Engineer: The site on the bacterial ATP synthase epsilon chain offers exposed strands with nonpolar and aromatic side chains, interspersed with charges. How does a binder cover the greasy surface while keeping the polar groups satisfied?

The target sequence is MADRSKLEAQVLTPEGEVFKGELEQLSTRTAVGEVGILARHAPMVARLVPAELRLHVSEGETRRFAQGEGWLEVFANQARVLVAEAIPPDELDAGELRDRVEDAERRLDEAEEGSAAQERARREKQRFETFLEIAEGS

The starting minibinder, of 64 residues, is GDVEIEPLDDEGNYRFRFGDIEVTFRINANDNIEITDEDLAKLLANPEAKQAFYDVLDALLAAR

Predicted starting complex, target first:
């Protein structure tokens, strides 16, 4: 039975739907800070940066994901999180993430100043560093 | 369709047009996009318009 004090949420990636259900609160991060969404939040769109996505389903039940870049859409008491990836923290491989950070760092160091390659490497380094922090519980 | 973006004022209000779809929105001080339910629904119903809108937003946010 739907509770009008709750928010209906979806988390979608290119590979499919990662979560669908009612929440008390959704929180994540934009470039300027944390954002939290409760029921009947005003409509909005926000650009998401890599961060920990937290879905507060009920008292004592919180779903957590390492979230990639994407968009948050809020409308009609629904929230959609459209992101490149959303991975439970215990599925992250810290060793692989360290390797990816090192690789992104190399590509950033080798990229021409102002190039698209530099921008991509910078974003990938930031994403992998964020995911590594989540994996290690920092 | 044709993508058009027009600033409406110095307060961060814009008009976006994609073909027959026209919406207005505001980019606030926290870089969140304020938009009515009605206008957002127009974009969400049209995948091409939605993608064009997000491309415009990325460009506008990058310029800030």

Analyst: Every structure and binding outcome here is predicted, with none measured. Each design is compared with the baseline, the best one so far.

Engineer: Binder Asp37, in the first helix, rests against target Pro43 and hydrogen-bonds to the backbone of target Ala76. Is p.Asp37Glu likely to reinforce the interaction?

Analyst: Yes, the predicted gain is large, and this becomes the baseline. Glu37 keeps both contacts and also lies against target Phe75 and Ala76, while binder Leu61 gains contact with target Arg47. The extra methylene probably lets the same charge reach more surface.

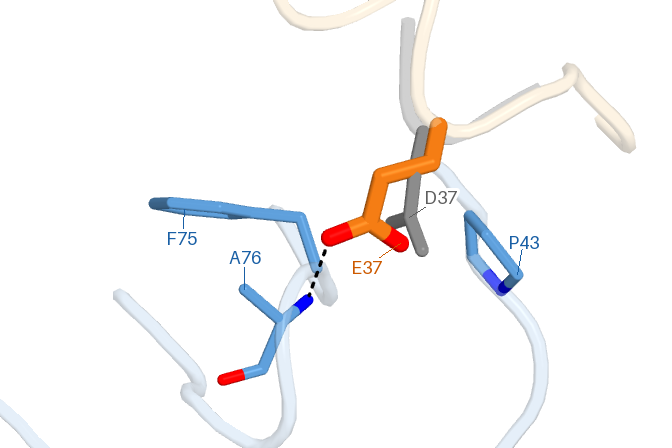
Binder p.Asp37Glu, with the old side chain gray, the new one orange, and target Pro43, Phe75 and Ala76 blue. Throughout, dashed lines are the polar contacts of just the one model drawn; the text counts only contacts that most of the models share.

Engineer: Binder Ala29, in a loop, just grazes target Val32. Should p.Ala29Glu go into affinity maturation?

Analyst: No; it seems to undermine predicted binding. Glu29 finds no lasting contact with the target, so it may add a charge with nothing to pair with.

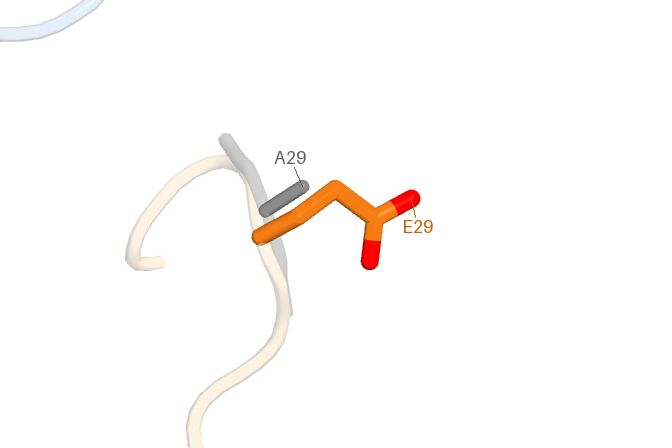
Binder p.Ala29Glu, with no target residue near enough to draw.

Engineer: Binder Leu57, in the second helix, leans on target Trp71. Would p.Leu57Asp bind better or worse than the baseline?

Analyst: Far worse, by prediction. The binder can no longer be placed reliably. A short, charged carboxylate is costly to strip of water and probably a poor substitute for leucine against an indole ring.

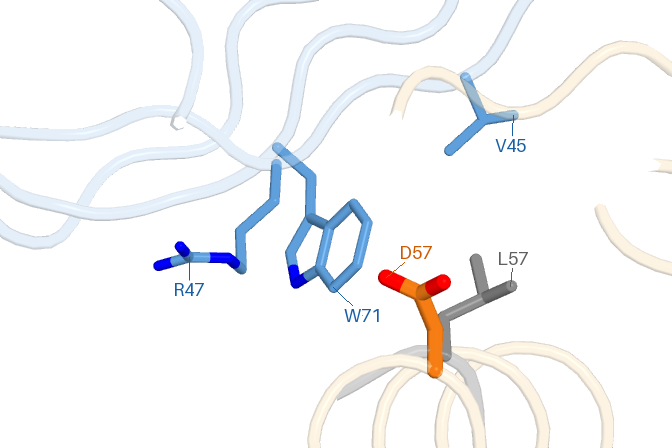
Binder p.Leu57Asp beside target Val45, Arg47 and Trp71.

Engineer: Binder Glu38, in the first helix, has no consistent target contact. Is p.Glu38Ser likely to strengthen the interaction?

Analyst: No, it is predicted to weaken it greatly. Ser38 makes no consistent contact either, so contacts don't explain the loss. Serine's lower helix propensity is one possibility.

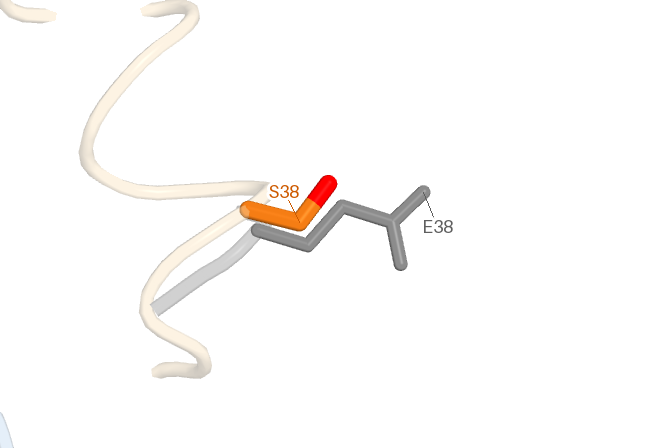
Binder p.Glu38Ser, with no target residue within drawing distance.

Engineer: In the binder's loops, Ala29 grazes target Val32, and Ile35 brushes target Pro43 and Met44. Binder Leu43, in the first helix, has no regular target partner. Should p.Ala29Glu/p.Ile35Leu/p.Leu43Val go forward?

Analyst: Yes; the set seems to boost modelled binding, and all three join the baseline. Their contacts stay much the same, and binder Glu37 loses its hydrogen bond and its contact with target Pro43, so the gain has no evident explanation. No single replacement can be credited, and Glu29 was unfavorable alone.

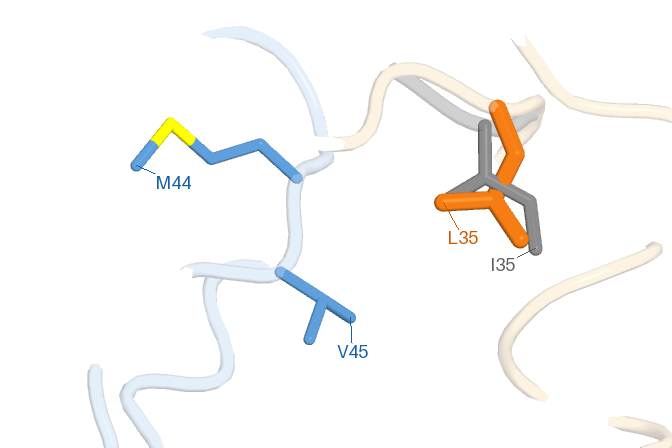
Binder p.Ile35Leu near target Met44 and Val45.

Engineer: In the binder's fourth strand, Asp31 contacts target Val32, while Ile33 sits against target Val45 and shares a backbone hydrogen bond with it. Binder Leu35 skims target Pro43 and Met44. Would p.Asp31Leu/p.Ile33Val/p.Leu35Tyr bind better or worse?

Analyst: Much worse in the prediction, with no dependable bound arrangement. A shorter side chain at 33 or bulkier neighbors might disturb the strand pairing, but the effects can't be separated.

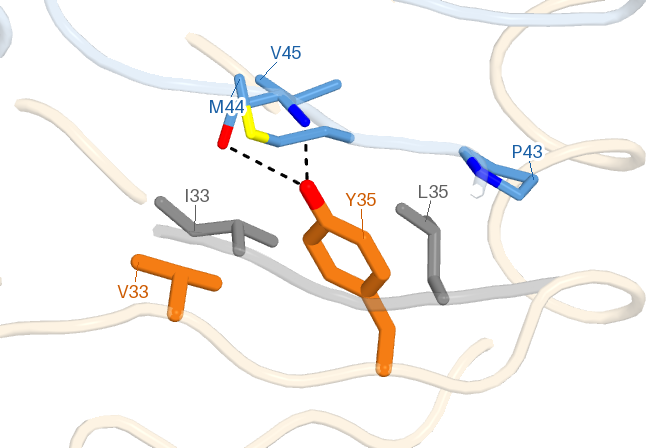
Binder p.Ile33Val/p.Leu35Tyr with target Pro43, Met44 and Val45.

Engineer: Binder Ile33 pairs with target Val45, and binder Leu44, in the first helix, meets target Glu73 and Phe75. Binder Tyr54, in the second, touches target Val45, Trp71 and Glu73, hydrogen-bonding to the last. Is p.Ile33Met/p.Leu44Asp/p.Tyr54Phe likely to reinforce binding?

Analyst: No, predicted binding drops sharply, and the binder's position becomes uncertain. Phenylalanine lacks the hydrogen-bonding hydroxyl, aspartate could repel target Glu73, and methionine favors strands less than isoleucine does. Any of these could contribute.

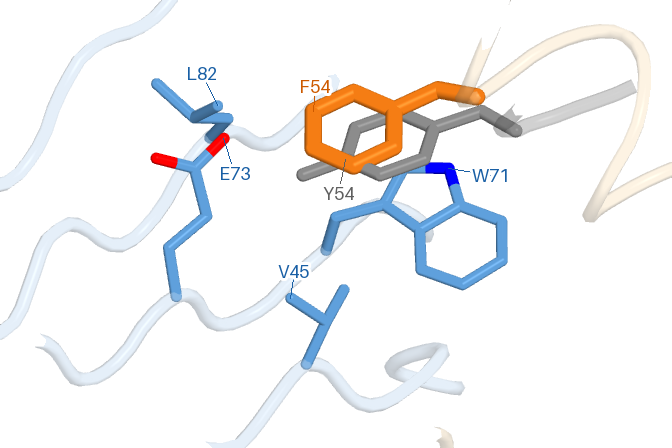
Binder p.Tyr54Phe among target Val45, Trp71, Glu73 and Leu82.

Engineer: With binder Leu44 still against target Glu73 and Phe75, does p.Leu44Ile belong in affinity maturation?

Analyst: It's optional; computed binding seems unaffected, and the baseline keeps leucine. Ile44 retains the contact with target Phe75 but not Glu73, suggesting that a similar nonpolar side chain suffices.

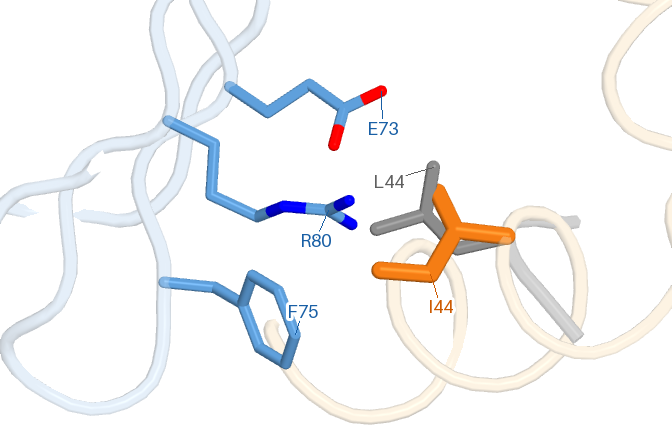
Binder p.Leu44Ile with target Glu73, Phe75 and Arg80.

Engineer: Binder Asp31 lies against target Val32. Would p.Asp31Tyr bind better or worse than the baseline?

Analyst: Far worse, the prediction says. Tyr31 still meets target Val32, and binder Glu37 regains its hydrogen bond to target Ala76, so the contacts don't account for it. A small polar residue may better suit the start of this strand.

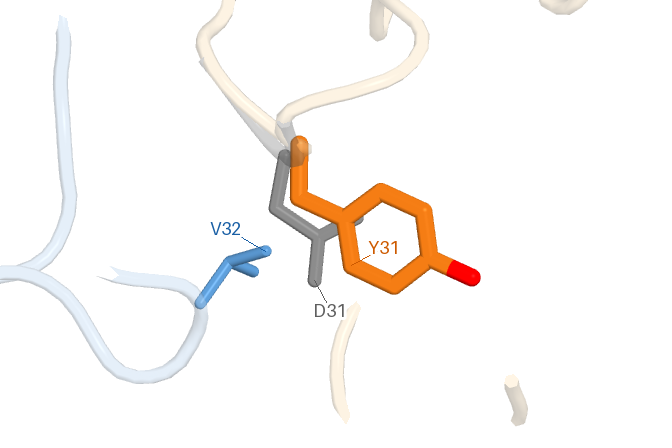
Binder p.Asp31Tyr next to target Val32.

Engineer: Binder Ala41, in the first helix, makes no persistent target contact. Is p.Ala41Met likely to reinforce the interaction?

Analyst: No, it is expected to undermine it. Met41 reaches target Phe75, and the hydrogen bond from binder Glu37 returns, which leaves the loss unexplained. Confining a long, flexible side chain may cost more than the contact repays.

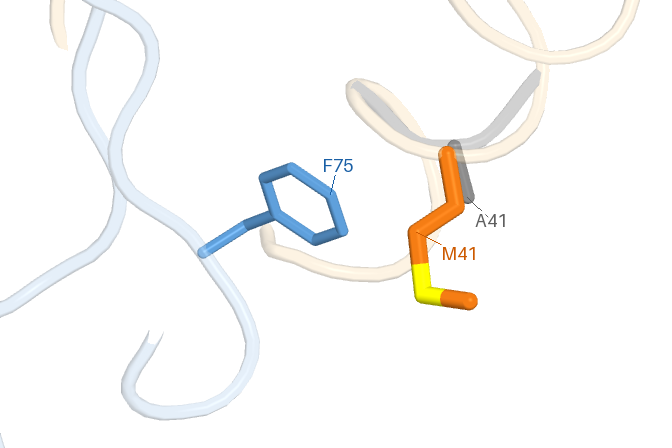
Binder p.Ala41Met beside target Phe75.

Engineer: Binder Glu29 grazes target Val32, binder Asp31 rests on that same residue, and binder Glu37 contacts target Ala76. Should p.Glu29Trp/p.Asp31Phe/p.Glu37Met be carried forward?

Analyst: No; it seems to damage predicted binding severely, leaving no trustworthy placement. Three acids become bulky nonpolar residues at once. The aromatic at 31 echoes the tyrosine design, though it can't be singled out.

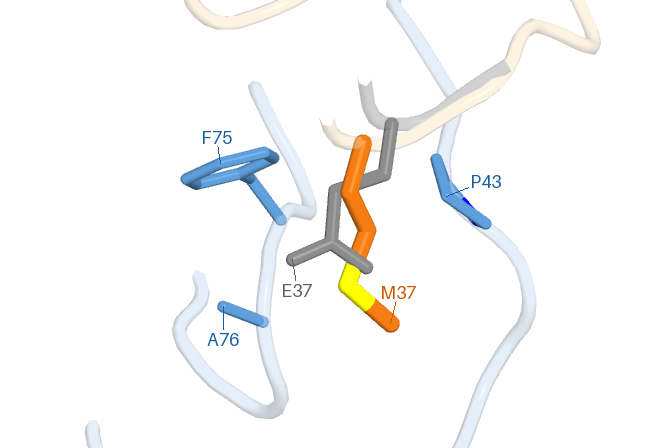
Binder p.Glu37Met with target Pro43, Phe75 and Ala76.

Engineer: Binder Asn32, in the fourth strand, sits against target Met44. How would p.Asn32Leu bind relative to the baseline?

Analyst: Better, as modelled, and it becomes the new baseline. Leu32 touches the same methionine. Swapping a polar amide for a hydrocarbon of similar size probably gives that nonpolar side chain a more compatible neighbor.

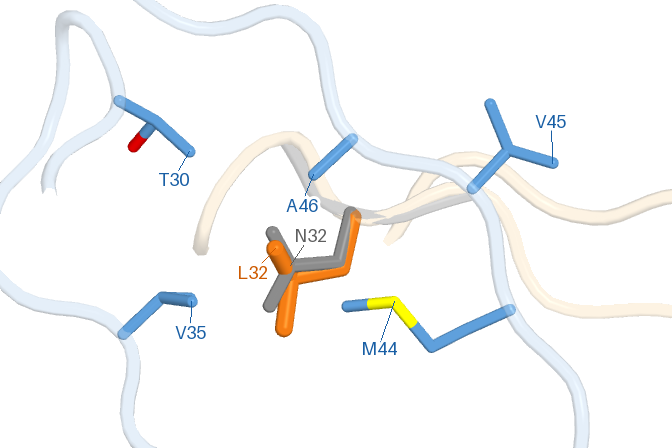
Binder p.Asn32Leu among target Thr30, Val35, Met44, Val45 and Ala46.

Engineer: In this baseline, binder Leu44 only brushes target Glu73. Is p.Leu44Asn likely to strengthen the interaction?

Analyst: No, it is predicted to weaken it. Asn44 hydrogen-bonds to target Glu73, binder Leu35 settles against target Met44, and binder Glu37 bonds to target Ala76 again. The new bonds may not repay the cost of taking polar groups out of water, and asparagine is also a poorer helix former.

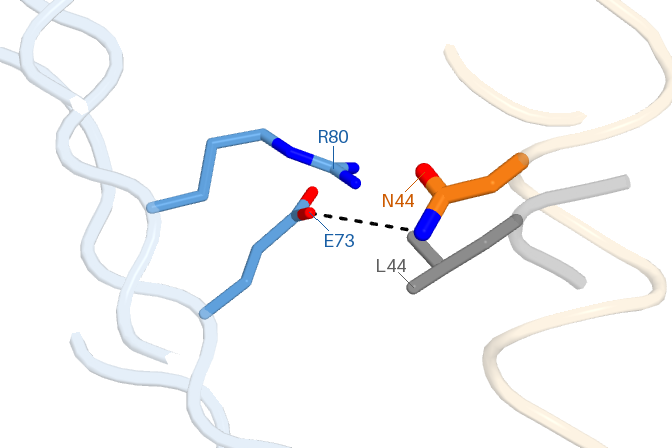
Binder p.Leu44Asn near target Glu73 and Arg80.

Engineer: Binder Leu32 contacts target Met44, binder Glu37 meets target Phe75 and Ala76, and binder Leu44 skims target Glu73. Should p.Leu32Ile/p.Glu37Val/p.Leu44Lys go into affinity maturation?

Analyst: No; the set seems to reduce computed binding. Ile32 keeps target Met44, while Val37 shifts to target Pro43. Lys44 forms a salt bridge with target Glu73 and touches target Phe75, but lies near the positive target Arg80. That repulsion or the shorter reach at 37 could matter, though neither is isolated.

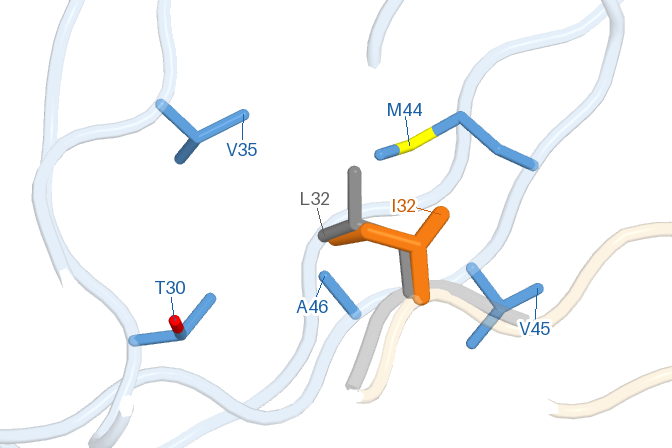
Binder p.Leu32Ile among target Thr30, Val35, Met44, Val45 and Ala46.

Engineer: Binder loop residue Asn30 lightly touches target Thr30 and Val32. In the binder's strand, Ile33 pairs with target Val45 and Glu34 grazes target Pro43. Would p.Asn30Phe/p.Ile33Trp/p.Glu34Trp bind better or worse?

Analyst: Much worse, by prediction, and no convincing complex emerges. Three large aromatics may crowd the paired strands, but their individual shares are unknown.

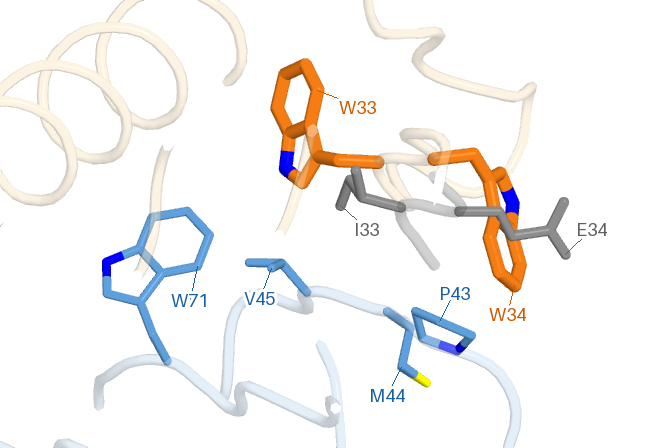
Binder p.Ile33Trp/p.Glu34Trp with target Pro43, Met44, Val45 and Trp71.

Engineer: Binder Ala41 now touches target Phe75. Is p.Ala41Met likely to reinforce the interaction on this baseline?

Analyst: No, predicted binding is left about as is, so alanine stays. Met41 also contacts target Phe75, and binder Glu37 recovers its hydrogen bond. This replacement was unfavorable earlier, so its cost seems to depend on context, but the extra bulk helps in neither case.

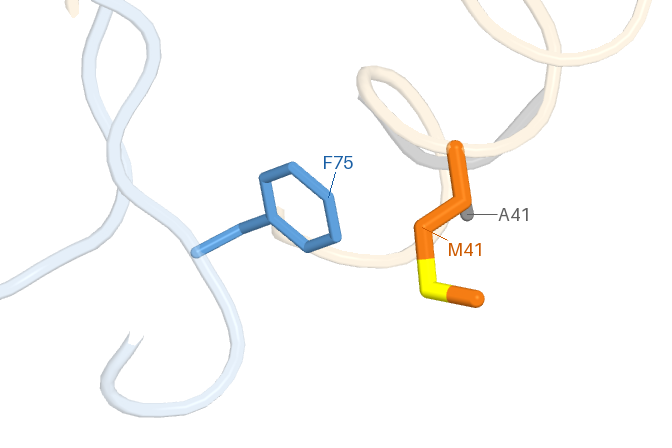
Binder p.Ala41Met against target Phe75.

Engineer: Which design is best overall?

Analyst: The one carrying p.Ala29Glu/p.Asn32Leu/p.Ile35Leu/p.Asp37Glu/p.Leu43Val. It is predicted to bind far better than the start, with a confidently modelled interface.

Its sequence is GDVEIEPLDDEGNYRFRFGDIEVTFRINENDLIELTEEDLAKVLANPEAKQAFYDVLDALLAAR

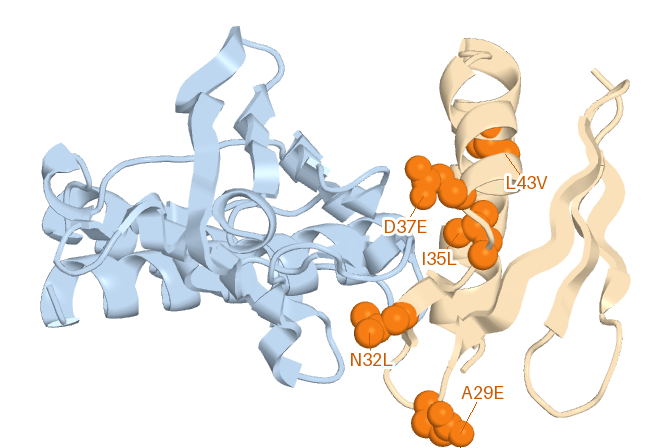
The final complex, with the target pale blue, the binder pale orange, and side chains that differ from the start as orange spheres.

Engineer: What does this target want from a binder?

Analyst: The predictions favor a paired strand supported by two helices. On the binder's strand, Ile33 makes the backbone bond to target Val45, with nonpolar leucine at 32 against target Met44 and small, polar aspartate at 31 beside target Val32.

In the binder's first helix, they favor glutamate over aspartate at 37, reaching target Phe75 and Ala76. Binder Leu40 and Ala41 also cover that phenylalanine, and position 44 suits leucine or isoleucine. In the second helix, binder Tyr54 and Leu57 cover target Trp71. Binder Lys50 and Tyr54 give target Glu73 polar partners, while binder Asp58 pairs with target Arg47, which binder Leu61 also touches. Of these second-helix positions, only 57 is probed alone.

The predictions argue against an acid at 57, an aromatic at 31, serine at 38, asparagine at 44, and several bulky replacements together along the strand. They also caution against chasing extra contacts, since several designs gain hydrogen bonds or a salt bridge and still lose predicted affinity.